Researcher: The target is a bacterial DUF5666 domain-containing protein: METTIIHIMESWPLQLVLQSDSVREDVVLDENVRIYRAGVLVDPGVLRPGQRVRVLRRAPDSDTTVTELEIIP

The starting nanobody, numbered sequentially, is: QVQLVESGGGLVQAGGSLRLSCAASRRTDDFILSAWFRQAPGKEREFVAKIRWSDGSTTYGDSVKGRFTISRDKGKNTVYLQMDSLKPEDTAVYYCAARVAVYEDGYYGRRDYWGQGTQVTVSS

A model of the two together, with the target as the first chain:
Amino acid sequence: METTIIHIMESWPLQLVLQSDSVREDVVLDENVRIYRAGVLVDPGVLRPGQRVRVLRRAPDSDTTVTELEIIP
Amino acid sequence: QVQLVESGGGLVQAGGSLRLSCAASRRTDDFILSAWFRQAPGKEREFVAKIRWSDGSTTYGDSVKGRFTISRDKGKNTVYLQMDSLKPEDTAVYYCAARVAVYEDGYYGRRDYWGQGTQVTVSS
């Protein structure tokens, strides 16, 4: 499911507010999160509000912790 | 490019104090946050304290609240961690981190830099 980053909280690790239509979700990026853009692993520092993303994986013990994320061009 | 160099670590008796310094290799005008983390052998890295450069606001980990104080000196490009009432449980390698704003080609982001760490050992 595609969502949009509407806010980034500057923390360690980063926290994102994701929105799909009218539904908002707060997530925390895992310390070892893998983020892909065009199939290439990128640093979490590239994230910015307005980017479209897809959550690929969540932690088994927390559905608000994202372990893999894809940036959609 | 930013380099962060920690100093001030050492061996101290329980109940004692230490002051750690983290010197940046250049001016800190574009720093968003600085922080201290620590890691004891066999344990996960633990957040200790952070400070926002713009307004000096601070946040502390629960295990150090009331005993440790983070501060910054813009004129010296340096962040400090004053550690009081030290306990053996505070024994760890302490790392300084900084989050720096990056703006390229109309694109806003951030980059984190880490120091090499300084050992703090608290004996009982």

Modeller: All structures and changes in binding here are computed rather than measured.

Researcher: How does Leu33Val+Arg99Met+Asp112Phe affect the binder's affinity?

Modeller: Predicted affinity falls sharply. All three original residues touch target Trp12, with binder Asp112 hydrogen-bonding to it and Arg99 forming a salt bridge to target Glu10. The variant cannot be placed reliably, and no single swap can be blamed.

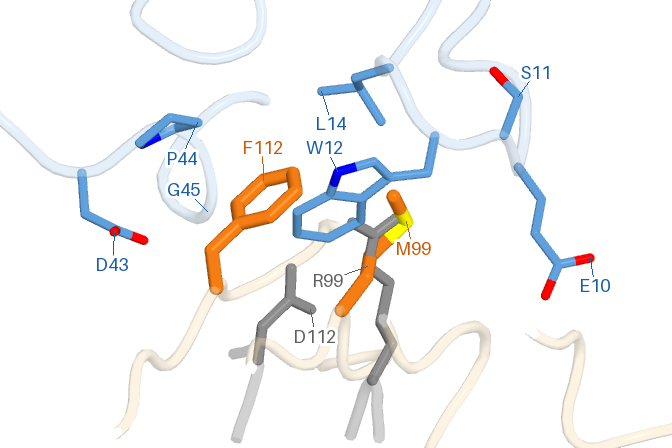
Arg99Met+Asp112Phe near target Glu10 and Trp12, with old side chains gray, new ones orange and target residues blue. Each close-up shows one of several predicted models, with close polar atoms joined by dashes; a bond that most other predictions lack is treated as absent in the text.

Researcher: Should Asp112Ile alone go into affinity maturation?

Modeller: No; it is predicted to undermine binding badly. No dependable complex emerges, but isoleucine cannot accept the hydrogen bond that this CDR3 aspartate takes from target Trp12, a plausible cause.

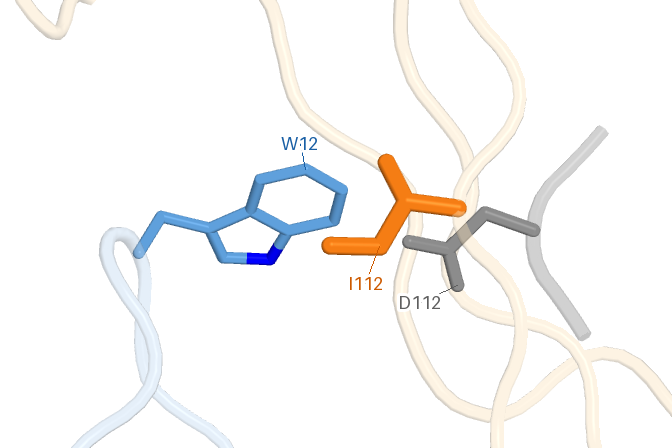
Asp112Ile beside target Trp12.

Researcher: Does Asp112Met bind more or less avidly than the starting design?

Modeller: Far less avidly, by prediction, again with no trustworthy placement. Methionine is more flexible than isoleucine, which suggests the trouble lies in losing the polar partner for target Trp12.

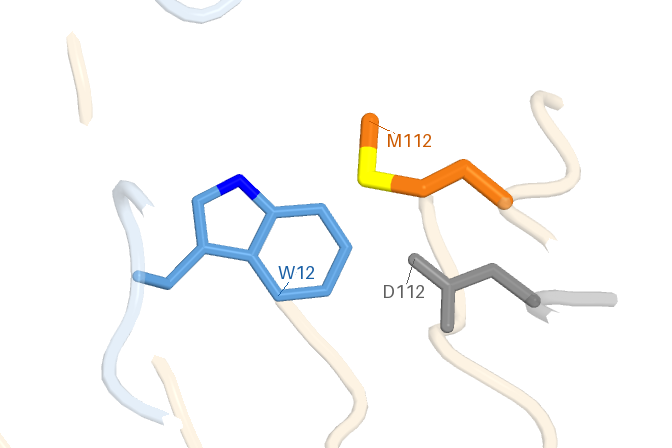
Asp112Met beside target Trp12.

Researcher: Does Leu33Gly+Ala98Pro+Gly109Arg tend to improve or spoil binding?

Modeller: It is expected to spoil it severely. Glycine removes the CDR1 side chain resting against target Glu10 and Trp12, while proline may distort CDR3. The new contacts are uncertain, so both explanations are conjecture.

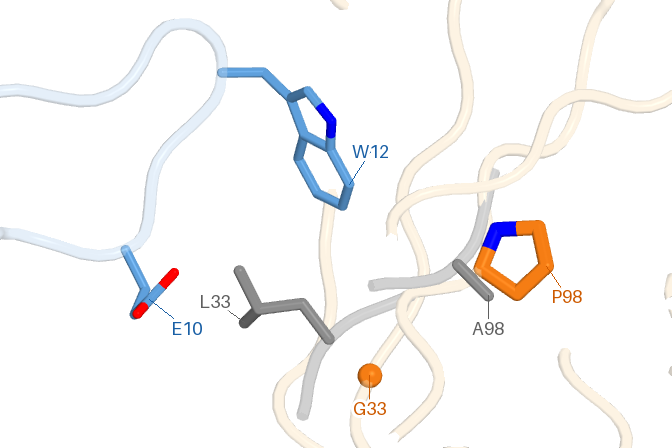
Leu33Gly+Ala98Pro laid onto the earlier pose, near target Glu10 and Trp12.

Researcher: Is Leu33Phe+Arg99Lys+Tyr108Glu stronger or weaker than the current lead?

Modeller: Much weaker, as modelled. Binder Leu33 and Arg99 originally engage target Glu10 and Trp12, while binder Tyr108 only grazes the surface. Without a reliable structure, the cause stays open.

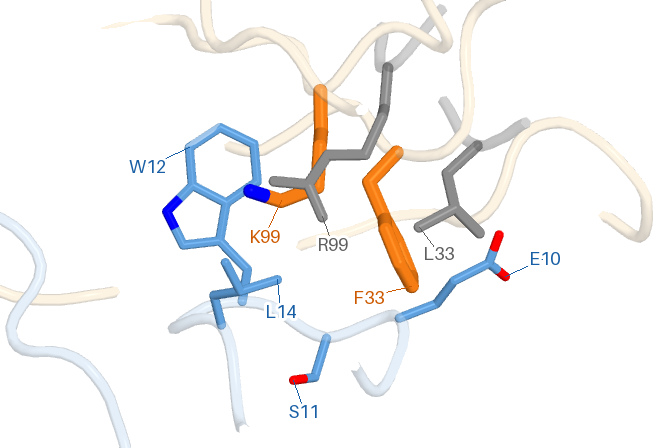
Leu33Phe+Arg99Lys near target Glu10, Ser11 and Trp12.

Researcher: What does Tyr107Glu do to affinity?

Modeller: Nothing discernible in the prediction. The tyrosine lies against target Val46 and Arg48; glutamate gives up Val46 but forms a salt bridge with Arg48. The trade appears even, and the starting design stays.

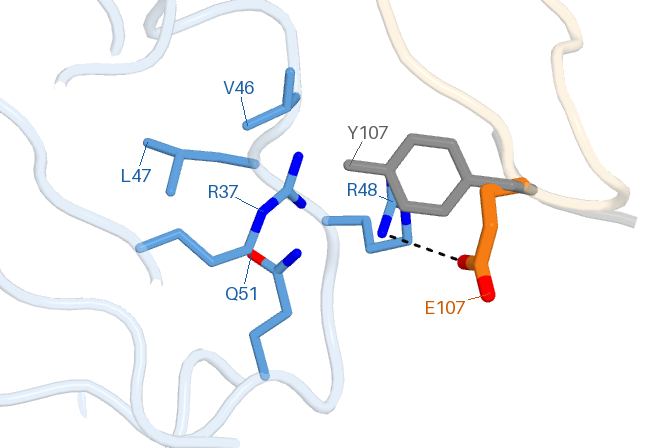
Tyr107Glu near target Arg37, Val46 and Arg48.

Researcher: Should Gly109Leu go forward?

Modeller: It is optional, as predicted binding is about unchanged, and it is not kept. Glycine skims target Gly45, whereas leucine covers Gly45 and Val46, and binder Ile32 and Lys50 now reach target Glu10. Perhaps offsetting this, binder Tyr107 leaves target Arg48, and binder Arg45 loses its salt bridge to target Glu31.

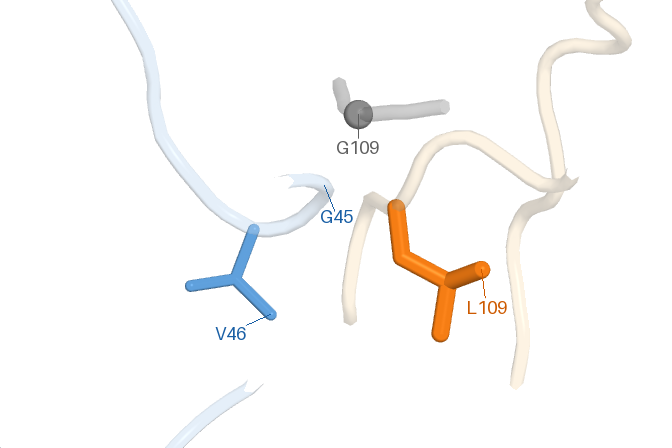
Gly109Leu beside target Gly45 and Val46.

Researcher: Does Tyr103Glu+Tyr107Val+Tyr108Ser bind more or less avidly?

Modeller: Less avidly, by prediction. Binder position 103 has no lasting contact either way. Val107 retains target Arg48 but loses Val46, and a hydrogen bond from binder Ser108's backbone to Arg48 apparently cannot compensate for the combined changes.

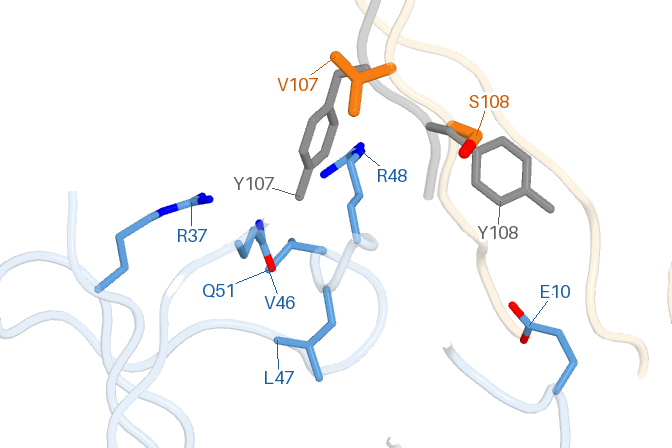
Tyr107Val+Tyr108Ser near target Val46 and Arg48.

Researcher: Does Gly109Val improve or spoil binding?

Modeller: It improves predicted binding and becomes the current lead. Valine rests on target Val46, binder Ile32 meets target Glu10, and binder Lys50 hydrogen-bonds to that glutamate's backbone, though the bridge to target Glu31 goes. Leucine does much the same, but valine leaves binder Tyr107 against target Arg48, which may explain the difference.

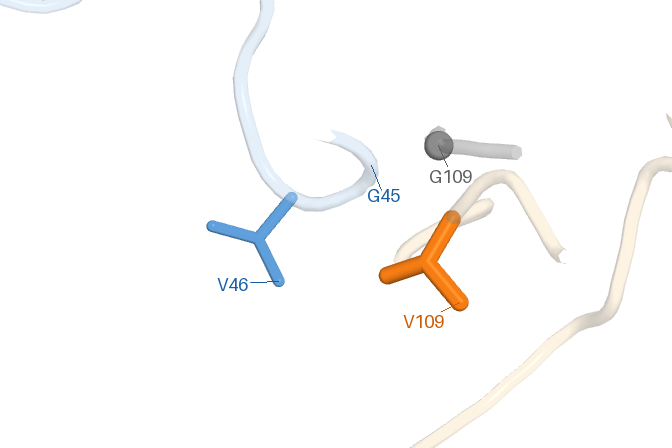
Gly109Val beside target Gly45 and Val46.

Researcher: Is Tyr107Val stronger or weaker than this new lead?

Modeller: Weaker, as computed. The shorter side chain loses target Arg48, and binder Val109 comes away from target Val46. Binder Tyr108 picks up Arg48, seemingly without making good the loss.

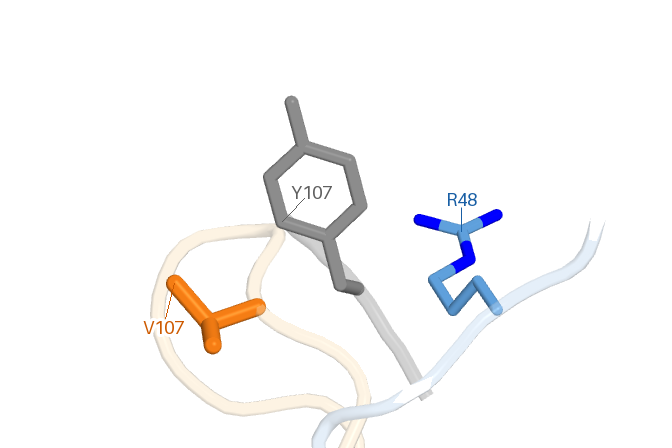
Tyr107Val beside target Arg48.

Researcher: Evaluate Leu33Lys+Ala97Val+Asp112Glu for affinity.

Modeller: Predicted affinity drops steeply. All three original residues border target Trp12. Added charge and bulk may disrupt that pocket, but there is no credible arrangement to inspect.

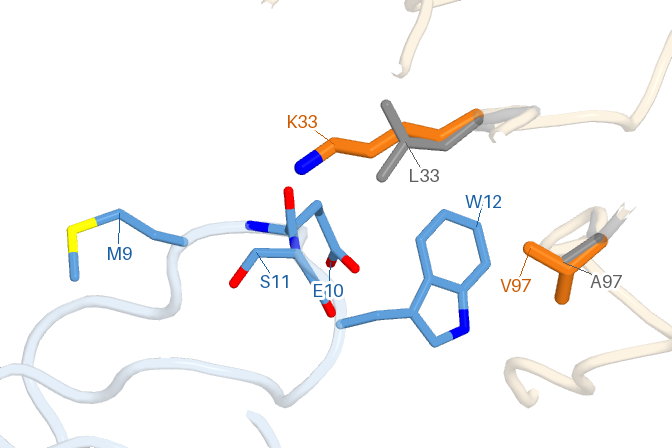
Leu33Lys+Ala97Val laid onto the earlier pose, near target Glu10 and Trp12.

Researcher: Does Asp112Asn belong in the maturation round?

Modeller: No; it lowers modelled binding. Asparagine still touches target Trp12, and binder Trp114 joins it, but the hydrogen bond disappears. A charged carboxylate is probably the better acceptor for the indole NH.

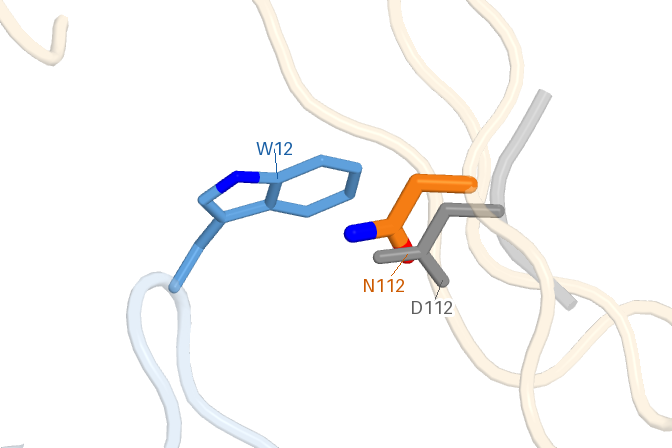
Asp112Asn beside target Trp12.

Researcher: Does Val109Asp bind more or less avidly?

Modeller: Far less avidly, the prediction says. Both side chains touch target Val46, so the contacts do not explain it. One possibility is the cost of stripping water from a charge beside a hydrophobic residue.

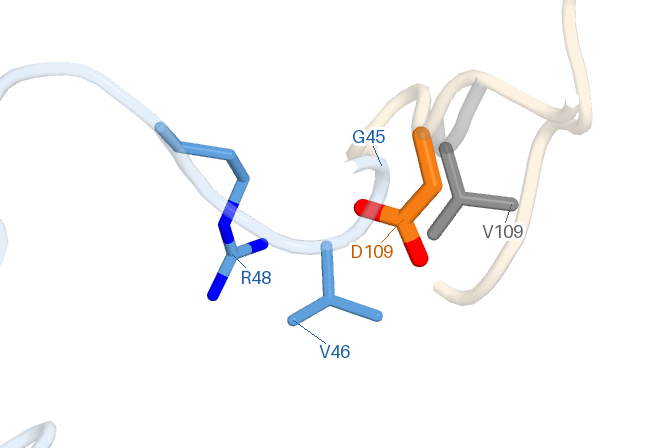
Val109Asp near target Gly45, Val46 and Arg48.

Researcher: Does Leu33Ile+Tyr107Phe+Asp112Glu help or harm binding?

Modeller: It is predicted to harm it. Phe107 keeps target Arg48, and Glu112 keeps the hydrogen bond to target Trp12. However, binder Ile33 and Lys50 both lose target Glu10, perhaps because the longer Glu112 shifts the fit, though no swap is isolated.

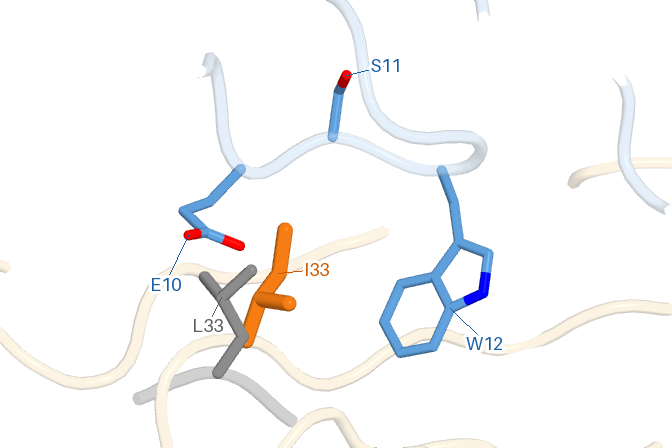
Leu33Ile near target Glu10, Ser11 and Trp12.

Researcher: Is Arg99Lys alone stronger or weaker?

Modeller: Much weaker in the prediction. Lysine preserves the contact with target Trp12 and the hydrogen bond to target Ser11's backbone, but loses the salt bridge to Glu10. Binder Lys50 also lets go of that glutamate. Positive charge seems insufficient without arginine's reach and broad guanidinium group.

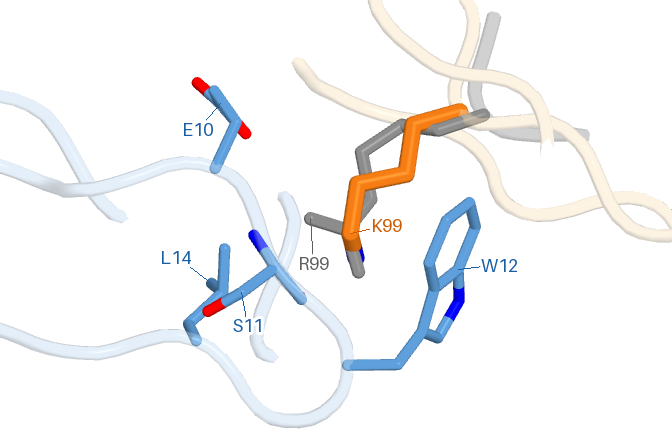
Arg99Lys near target Glu10, Ser11 and Trp12.

Researcher: How does Ala35Val+Ala97Trp+Ala98Val change affinity?

Modeller: Computed affinity decreases greatly. Binder Ala35 and Ala97 sit against target Trp12, and Ala98 brushes it. Larger residues probably crowd out the ring, although the variant's placement is unresolved.

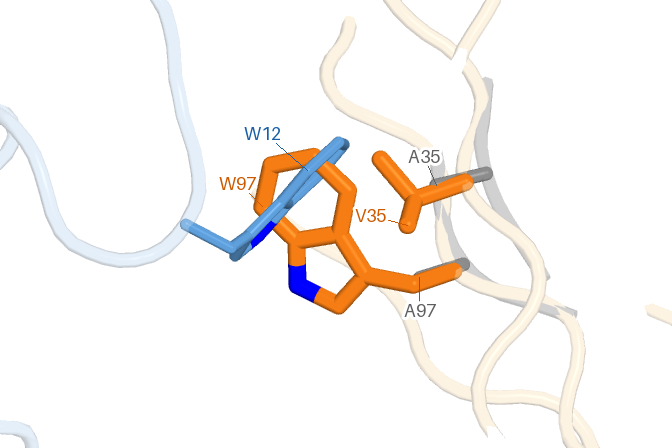
Ala35Val+Ala97Trp laid onto the earlier pose, beside target Trp12.

Researcher: Should Leu33Ile+Ala101Trp+Tyr107Glu go forward?

Modeller: Yes; it boosts predicted binding greatly and becomes the current lead. Ile33 keeps leucine's contacts with target Glu10 and Trp12. Trp101 lies against target Arg48, where alanine had no steady partner, and Glu107 leaves Arg48 for a salt bridge with target Arg37. Binder Tyr108's backbone also hydrogen-bonds to Arg48, and binder Val109 gains target Gly45. Aromatic rings suit arginine's flat cation, so the tryptophan may free the glutamate to pair elsewhere, but credit belongs to the combination.

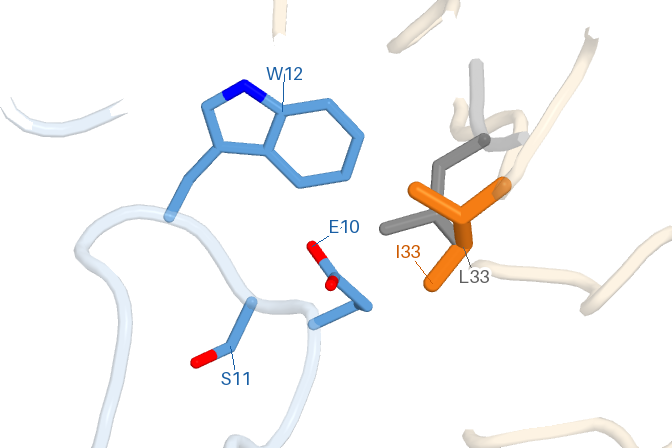
Leu33Ile near target Glu10, Ser11 and Trp12.

Researcher: Does Arg99Ile bind more or less avidly than that lead?

Modeller: Far less avidly, as modelled. Isoleucine touches target Glu10, Ser11 and Trp12 but offers neither arginine's salt bridge nor its hydrogen bond. Binder Arg110 also loses target Leu14 and a hydrogen bond to target Gly45. Packing apparently cannot replace this polar network.

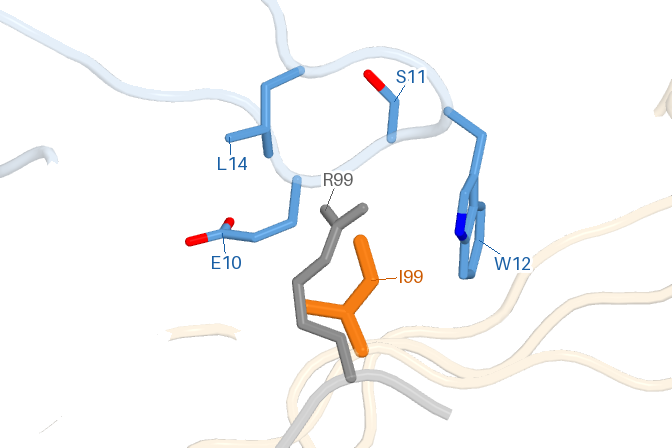
Arg99Ile near target Glu10, Ser11, Trp12 and Leu14.

Researcher: Does Arg99Ile+Arg110Lys+Asp112Ser improve or spoil binding?

Modeller: It is expected to spoil it badly, and no convincing complex appears. In the current lead, binder Arg110 pairs with target Glu10 and hydrogen-bonds to the target backbone at Gly45 and Leu47. Lysine may not reproduce that, but Arg99Ile is already damaging alone, so the other swaps' costs are unknown.

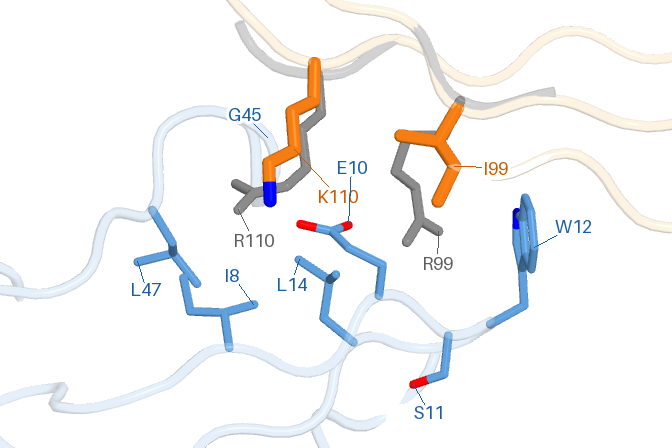
Arg99Ile+Arg110Lys laid onto the earlier pose, near target Glu10, Trp12, Gly45 and Leu47.

Researcher: Which design is best overall?

Modeller: Leu33Ile+Ala101Trp+Tyr107Glu+Gly109Val, predicted to bind far better than the start, with a confidently modelled interface: QVQLVESGGGLVQAGGSLRLSCAASRRTDDFIISAWFRQAPGKEREFVAKIRWSDGSTTYGDSVKGRFTISRDKGKNTVYLQMDSLKPEDTAVYYCAARVWVYEDGEYVRRDYWGQGTQVTVSS

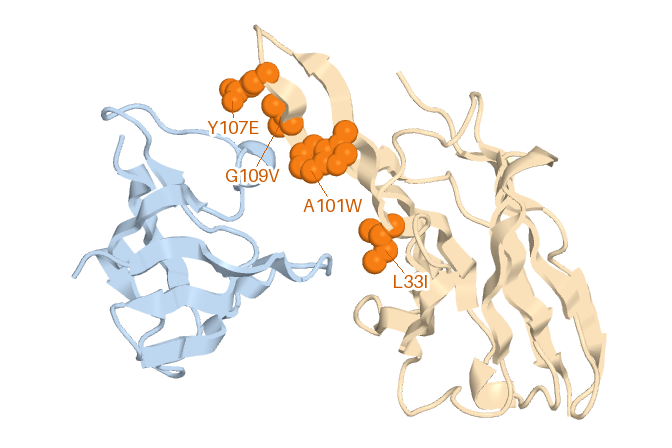
The final complex, with the target pale blue, the binder pale orange and side chains that differ from the start as orange spheres.

Researcher: What does this target want from a binder?

Modeller: The predictions favor a pocket for target Trp12, lined by binder Ile33 or Leu33, Phe37 and small alanines at 35 and 97, with Asp112 accepting the ring's hydrogen bond. They favor binder Arg99 and Arg110 against target Glu10, although Arg110 is never changed alone.

Nearby, they favor a compact hydrophobic valine at binder 109 against target Gly45 and Val46, and binder Trp101 together with Glu107 to engage target Arg48 and Arg37. They argue against lysine or isoleucine at binder 99, uncharged residues at 112, aspartate at 109, valine at 107 and, more tentatively, extra bulk around target Trp12.